Biochemist: Which surface of the target does this binder cover?

Structural biologist: A mostly helical patch, with hydrophobic side chains bordered by charged ones, on the crossover junction endodeoxyribonuclease RuvC from Alphaproteobacteria. Every structure and effect described here comes from a computed prediction of the interface, not from measurement.

Biochemist: The target sequence is: MDLSAQTTIIGIDPGLQHTGWGVINSIGNRVSWIAHGVINPPTSLPLADRLAFLARELRKIIELYAPSEAAVEETFFANSAKTSLLLGHARGAALAILAGEGLVVSEYATRRVKKALVGTGSAEKDQVAFMVKRLLPNCDALKSDSADALAVALCHATERKMAQAVLRAR

The starting design, a 69-residue minibinder, is: MSDEEFSRLHARVFGKMRARFRREAEELARLLRERGIPAPEPPRDPEDMTLFELAQHIARLEEALEAAQ

In silico complex, binder last:
């Protein structure tokens, strides 16, 4: 509403092998798909070069679609230090680039994303992907990694609308 | 925000989309009846169904229509 200007949101599902991304528009009560994809840093590269690859690709996406807000999924593995560290590297690189490009960055727990899209924090991944497709019907060639990224972007759009509704209900 | 407050607010925010999904489900059910194809019953009163439940119901109606072709 006083979002008379549209808001372009990028969602990120970080990973060193596969970083999903999705871009949507949010205007009033509507959302629409713009683009999505997966960044795949080559596994033959050392860690630093893989992170640089991720950063360069993410910067290109930001320049192309000009999002003003970013939503990043919080991913947590308490019992695998090695896996958690590698995920943390990719996530940290993504956050640094998003914030460095001037985007307002929000982070969302997996349970929150599931609750926003499916209505329960214990939803299955296929239920989340199903809802992404129903909420973004013009989205073609949807892949698992980019579906998760679009889901976090949709969660952010939902949270924005809900925050506005709370303010109006004072 | 409590889970109950979240759910009520979510339903309100998506009210127009839920109404659109209900209309889509109604049209699909009408199409099935016109063709003599048994239409799956909704699991609950459509006015009480969540957006996800409505989407699932629409998918079942679409499957019934596709299967009869």
């Amino acid at each position: 509403m006083d979002l008379s200007a549209q808001t372009t949101i990028i969602g990120i599902d970080p990973g060193l092998q596969h970083t999903g991304w999705g871009v949507i528009n949010s205007i009033g009560n509507r959302v629409s798909w713009i683009a999505h994809g997966v960044i795949n840093p080559p596994t033959s590269l050392p860690l630093a070069d893989r992170l640089a690859f991720l950063a360069r690709e993410l910067r290109k996406i930001i320049e192309l679609y000009a999002p003003s807000e970013a939503a990043v999924e919080e991913t947590f593995f308490a019992n695998s230090a090695k896996t958690s560290l590698l995920l943390g590297h990719a996530r940290g690189a993504a956050l640094a680039i998003l914030a460095g490009e001037g985007l307002v960055v929000s982070e969302y727990a997996t349970r929150r994303v599931k609750k926003a899209l499916v209505g329960t924090g214990s939803a299955e991944k296929d239920q989340v992907a199903f809802m992404v497709k129903r909420l973004l019907p013009n989205c073609d060639a949807l892949k698992s990694d980019s579906a998760d990224a679009l889901a976090v972007a949709l969660c952010h759009a939902t949270e924005r609308k809900m925050a506005q509704a709370v303010l109006r209900a004072r | 925000m409590s889970d109950e407050e979240f759910s009520r607010l979510h339903a309100r925010v998506f009210g127009k989309m839920r109404a659109r999904f209900r209309r889509e489900a109604e049209e699909l059910a009408r199409l099935l009846r016109e063709r003599g194809i048994p239409a799956p019953e909704p699991p609950r009163d459509p006015e009480d169904m969540t957006l996800f439940e409505l989407a699932q119901h629409i998918a079942r109606l679409e499957e019934a229509l596709e299967a009869a072709q």

How do they fit together?

Structural biologist: The binder's first helix lays Phe6, Leu9, Val13, Phe14 and Met17 across a surface that includes the target's Leu135, Thr158 and Met162. Its second helix sets Leu51, Phe52, Ala55 and Ala59 against the region around the target's Phe130 and Met131. Salt bridges join binder Asp3 to target Lys115, and binder Glu62 to target Arg134.

Biochemist: Let's call the best design so far the baseline and compare each trial with it. What does the binder mutation Phe14→Ile do, in the first helix?

Structural biologist: It is predicted to weaken binding greatly. Phe14 rests against the target's Thr158, and with isoleucine the binder has no reliable placement. A smaller, branched side chain probably cannot fill the space of the flat ring. The starting design remains the baseline.

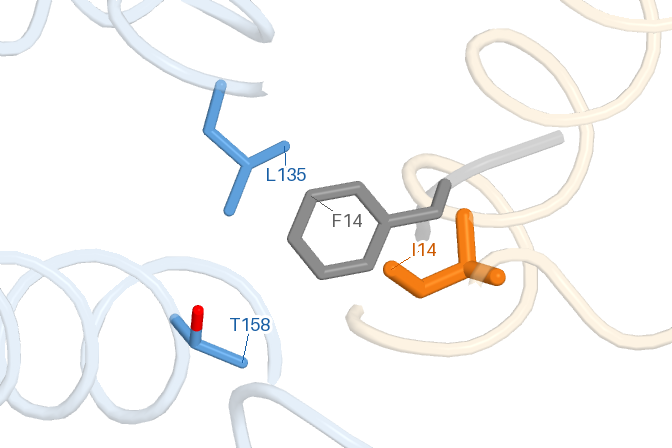
Phe14→Ile laid onto the earlier design's pose, with the old side chain in gray, the new one in orange, and target residues Leu135 and Thr158 in blue. Only one of the repeated predictions is pictured each time, with dashes for its possible hydrogen bonds; the description keeps to bonds found in a majority of the models.

Biochemist: And Ser7→Glu, earlier in that helix?

Structural biologist: That ranks far worse, so serine stays. Ser7 has no consistent contact with the target, yet the variant's position becomes uncertain. The contacts don't explain the loss.

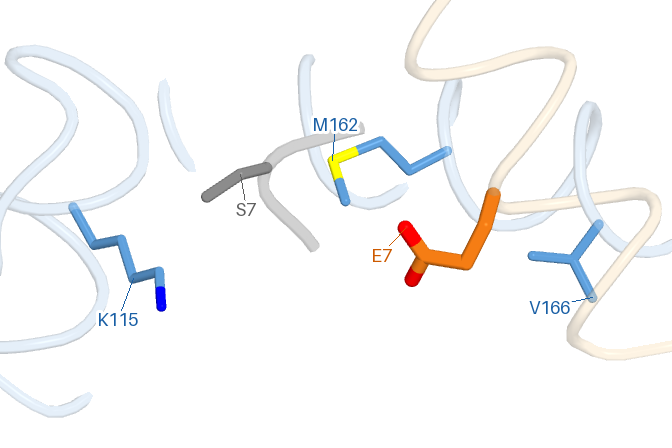
Ser7→Glu laid onto the earlier design's pose, with target Lys115, Met162 and Val166.

Biochemist: What about Phe21→Trp, farther along it?

Structural biologist: Predicted affinity increases, and Trp21 joins the baseline. Phenylalanine only grazes the target's Arg134, whereas tryptophan lies against it. The larger indole ring plausibly offers more surface to arginine's long chain and flat, charged tip.

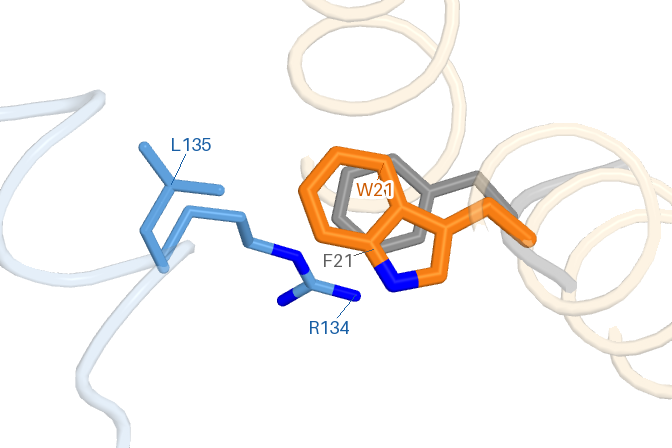
Phe21→Trp with target Arg134 and Leu135.

Biochemist: With Trp21 in place, how does Phe14→Leu fare?

Structural biologist: It is predicted to destabilize the complex severely, and is dropped. With the ring gone from target Thr158, no dependable arrangement emerges. Leucine and isoleucine are both hydrophobic but branch differently, which suggests that the size or flatness of phenylalanine is what matters.

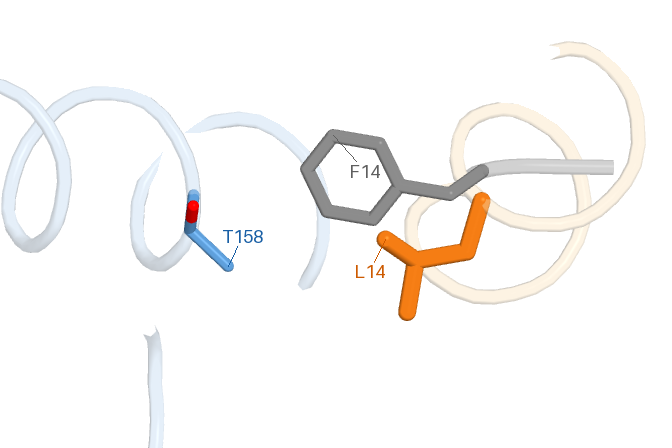
Phe14→Leu laid onto the earlier design's pose, with target Thr158.

Biochemist: What happens with Lys16→Pro, within the first helix?

Structural biologist: Predicted affinity is about the same, so the baseline keeps lysine. Lys16 just brushes Asn29 in a target loop, and proline sits more snugly against it. Proline also tends to strain a helix, so a small gain and a small cost may cancel.

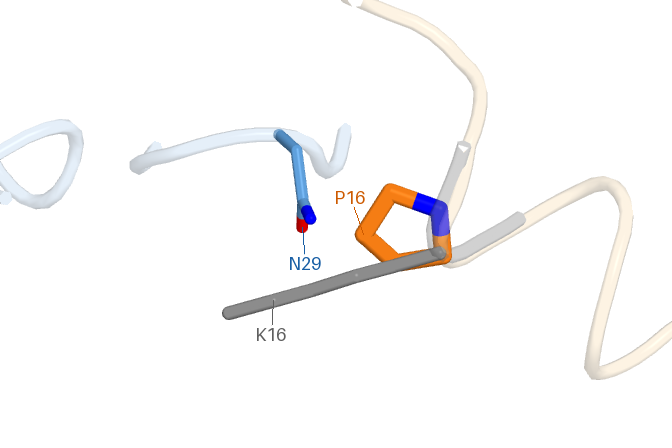
Lys16→Pro with target Asn29.

Biochemist: And Leu51→Gln, in the second helix?

Structural biologist: Predicted affinity decreases sharply, and leucine is retained. Leu51 lies against the target's Met131, a pairing of nonpolar side chains, while the glutamine variant cannot be placed with confidence. A polar amide is probably a poor partner for that methionine.

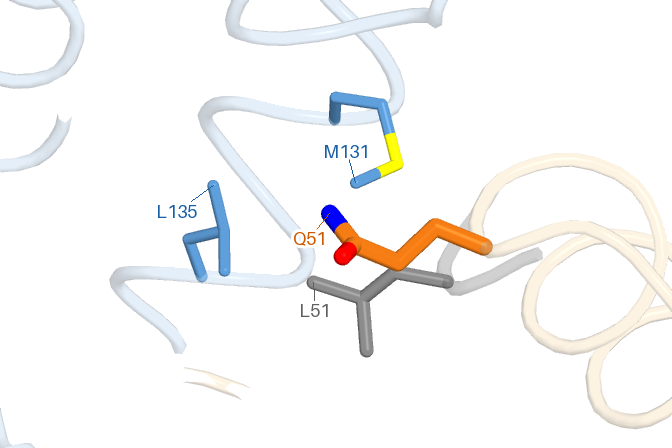
Leu51→Gln laid onto the earlier design's pose, with target Met131 and Leu135.

Biochemist: Arg12→Glu reverses a charge on the first helix. What follows?

Structural biologist: The ranking hardly moves, and Arg12 stays. Neither residue holds a steady contact with the target in this comparison, so the charge here seems to matter little.

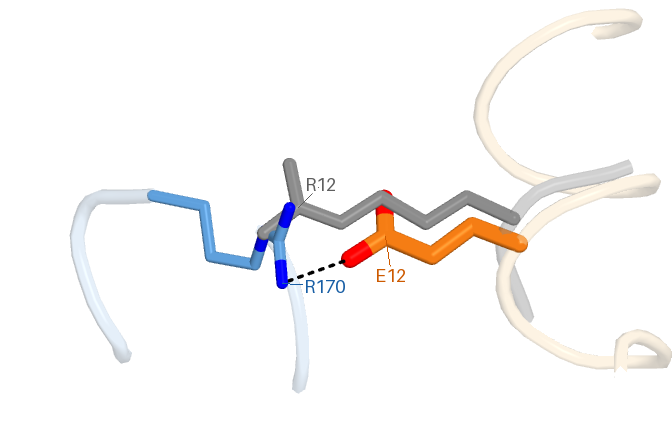
Arg12→Glu with target Arg170.

Biochemist: How about Ala55→Val, in the second helix?

Structural biologist: It is predicted to weaken binding by a large margin, so alanine remains. Ala55 tucks against the target's Phe130 and Arg134, and valine leaves the binding geometry uncertain. There may be room for a methyl group and little more.

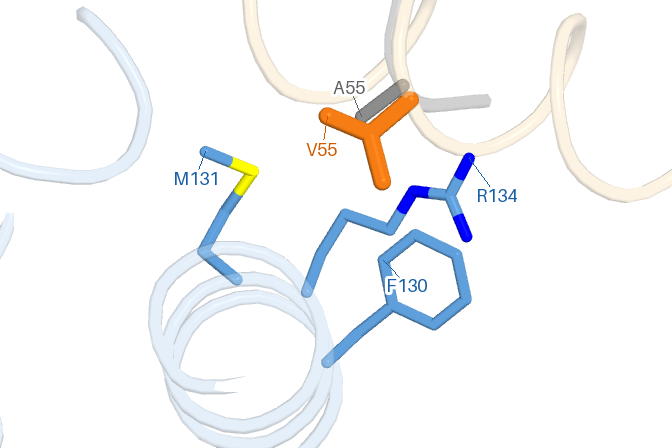
Ala55→Val with target Phe130, Met131 and Arg134.

Biochemist: Back in the first helix, what does His10→Asn do?

Structural biologist: The variant ranks far worse and is set aside. His10 makes a hydrogen bond to the backbone of the target's Ala116; with asparagine, no trustworthy complex is predicted. Asparagine can form hydrogen bonds too, but it is shorter and may not reach that backbone at a suitable angle.

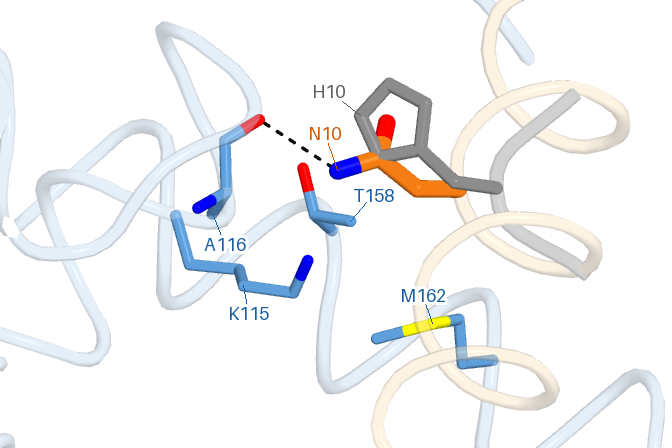
His10→Asn with target Lys115, Ala116, Thr158 and Met162.

Biochemist: And Phe14→Ile, now on the baseline carrying Trp21?

Structural biologist: Predicted affinity again decreases steeply. Replacing the ring that meets target Thr158 leaves the binder without a well-defined position, so Trp21 apparently cannot compensate. Phe14 is kept.

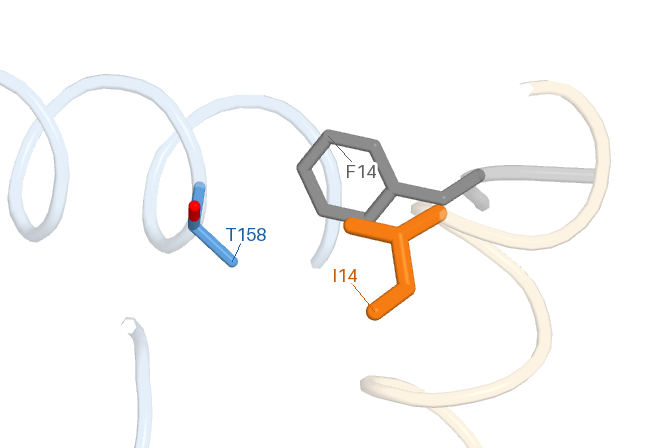
Phe14→Ile with target Thr158.

Biochemist: What is the result for Leu9→Glu, also in the first helix?

Structural biologist: It is predicted to destabilize the complex greatly, and Leu9 stays. Leucine leans on the target's Met162, whereas the glutamate variant has no convincing placement. Burying a carboxylate against methionine would probably strip away its water with little in return.

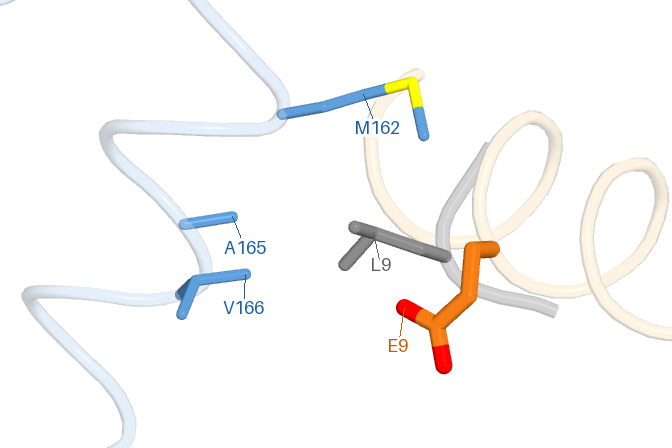
Leu9→Glu with target Met162, Ala165 and Val166.

Biochemist: And Met17→Gln, on the same helix?

Structural biologist: This mutation is predicted to strengthen binding, so the baseline now carries Gln17 and Trp21. Methionine sits against the target's Leu135, while glutamine only skims it. A looser contact doesn't account for the gain. A polar side chain might suit a partly exposed position, but that is a guess.

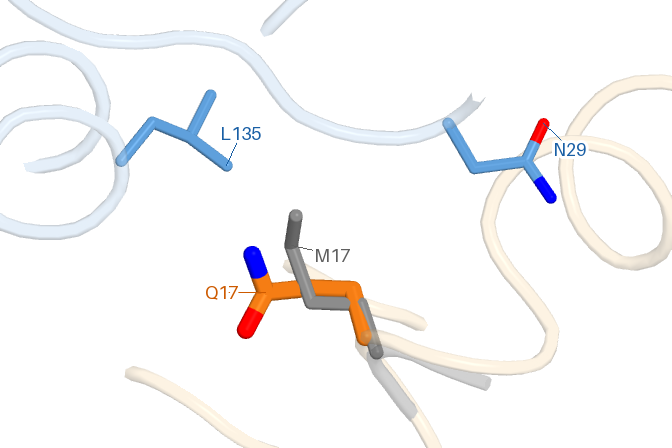
Met17→Gln with target Asn29 and Leu135.

Biochemist: How does Lys16→Pro do with Gln17 next door?

Structural biologist: It ranks about level with the baseline and isn't adopted. Proline again turns a glancing contact with target Asn29 into a closer one, without a clear benefit.

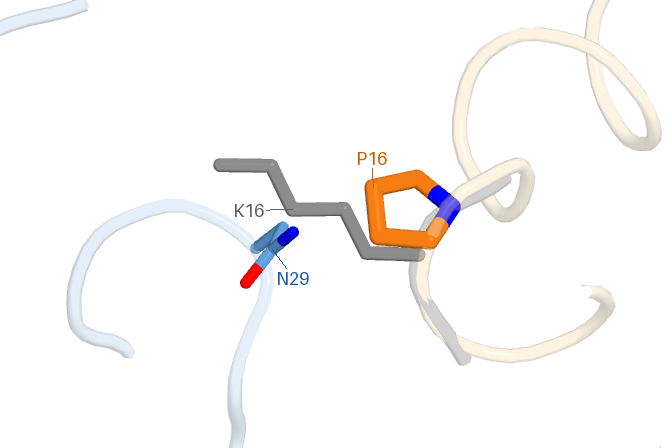
Lys16→Pro with target Asn29.

Biochemist: What about Ala59→Leu, in the second helix?

Structural biologist: Predicted affinity decreases a great deal, so Ala59 is retained. Alanine fits against the target's Phe130, and with leucine the prediction can't settle on an arrangement. As at binder position 55, a helical turn away, extra bulk probably holds the helix off the target.

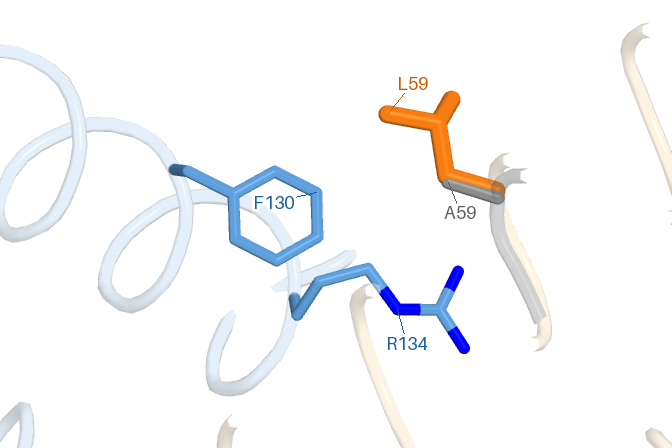
Ala59→Leu with target Phe130 and Arg134.

Biochemist: And Phe6→Tyr, near the start of the first helix?

Structural biologist: It is predicted to stabilize the complex, and Tyr6 is carried forward with Gln17 and Trp21. The ring keeps its contacts with the target's Lys115 and Met162, and tyrosine adds a hydrogen bond to the target's Glu159. The gain likely comes from the hydroxyl finding a polar partner while the packing is preserved.

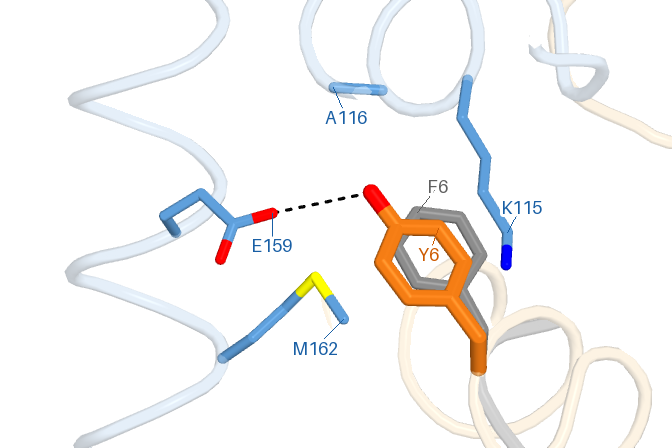
Phe6→Tyr with target Lys115, Ala116, Glu159 and Met162.

Biochemist: What does Lys16→Pro do on this baseline?

Structural biologist: Predicted binding is essentially unchanged, so lysine stays. Proline nestles against target Asn29, which lysine scarcely reaches, and binder His10 picks up a contact with target Met162. Added contacts alone don't guarantee a better ranking.

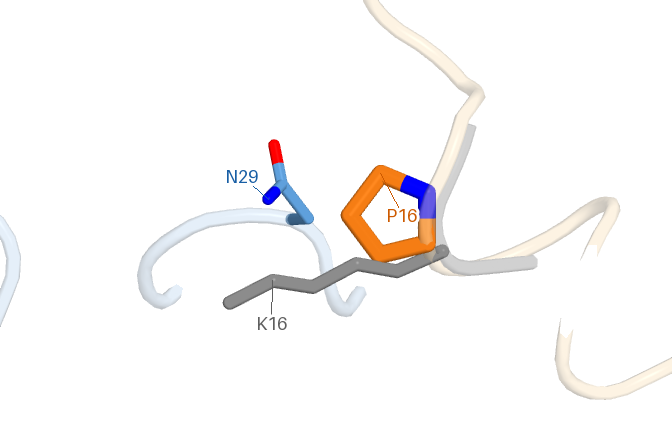
Lys16→Pro with target Asn29.

Biochemist: And Arg23→Ala, later in the first helix?

Structural biologist: There is no appreciable change in predicted affinity, and the baseline keeps Arg23. Neither side chain consistently touches the target, which fits a position outside the interface.

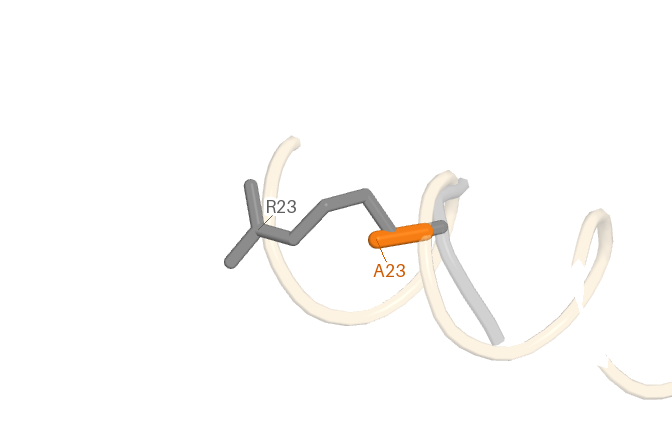
Arg23→Ala, with no target residue close enough to be drawn.

Biochemist: How does Phe52→Lys fare, in the second helix?

Structural biologist: It ranks far worse and is discarded. Phe52 spans the target's Val118, Gln127, Phe130 and Met131. Lysine still meets Val118 and Met131 but loses Gln127 and Phe130, while binder His10 gains a contact with target Gly119. A slender, charged chain probably cannot replace a broad ring in this largely hydrophobic site.

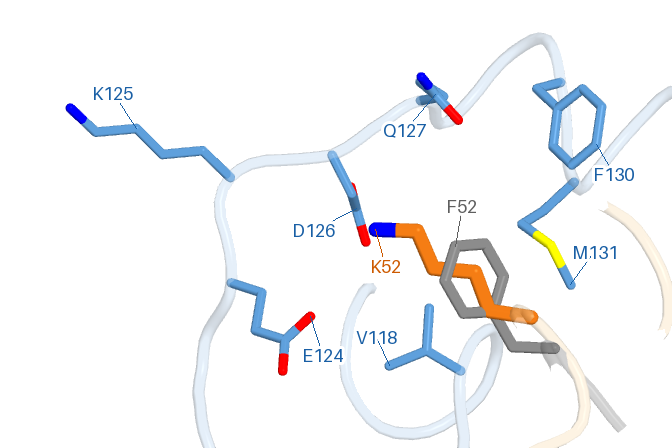
Phe52→Lys with target residues including Val118, Gln127, Phe130 and Met131.

Biochemist: What about Ala55→Asp?

Structural biologist: It is predicted to weaken binding drastically, leaving the baseline as it is. Alanine's fit against target Phe130 and Arg134 gives way to an uncertain placement, even though aspartate could in principle pair with arginine. Since valine also ranks far worse, size is the likely common problem, and burying a charge may add to it.

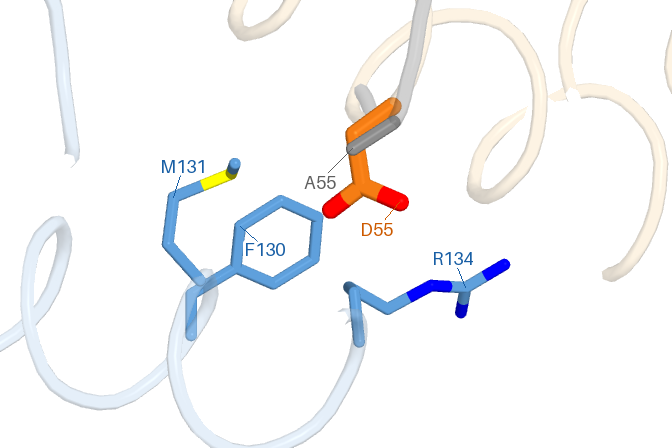
Ala55→Asp laid onto the earlier design's pose, with target Phe130, Met131 and Arg134.

Biochemist: Which design is best overall?

Structural biologist: The one combining Phe6→Tyr, Met17→Gln and Phe21→Trp. It ranks far better than the start, and its interface is predicted with confidence. Its sequence is: MSDEEYSRLHARVFGKQRARWRREAEELARLLRERGIPAPEPPRDPEDMTLFELAQHIARLEEALEAAQ

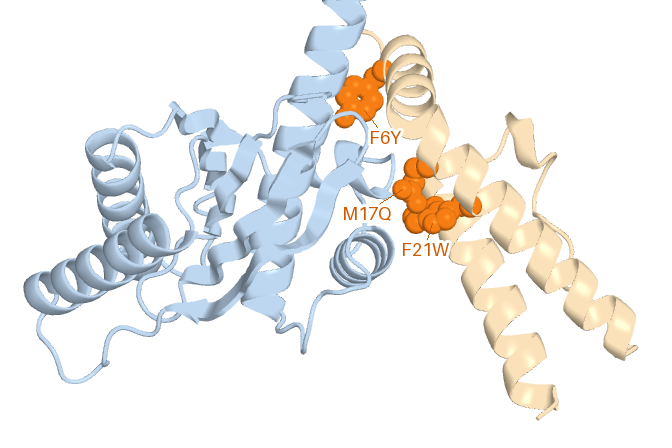
The whole final complex, with the target pale blue, the binder pale orange, and the changed side chains Tyr6, Gln17 and Trp21 as orange spheres.

Biochemist: What else appears in that complex?

Structural biologist: Binder Trp21 touches target Leu135 as well as Arg134, binder Gln56 lies against target Phe130, and binder Arg12 makes a hydrogen bond to the backbone of target Ala165. Binder Arg20 sits near the target's Arg30, a possible repulsion that no trial examines.

Biochemist: So what does this target want from a binder?

Structural biologist: On the first helix, the predictions favor tyrosine at position 6 to pack and reach target Glu159, leucine at 9 against target Met162, histidine at 10 for the backbone of target Ala116, phenylalanine at 14 over target Thr158, and tryptophan at 21 along target Arg134. They also prefer glutamine to methionine at 17, for unclear reasons.

On the second helix, they favor hydrophobic Leu51 and aromatic Phe52 around target Met131, with small alanines at 55 and 59 facing target Phe130. The salt bridges from binder Asp3 and Glu62 persist, as does the packing of Val13, though their contributions are untested. The mutations tried at 12, 16 and 23 make little difference.

The predictions argue against aliphatic replacements for Phe14, asparagine at 10, glutamate at 7, polar or charged side chains at 9, 51 and 52, and added bulk at 55 or 59.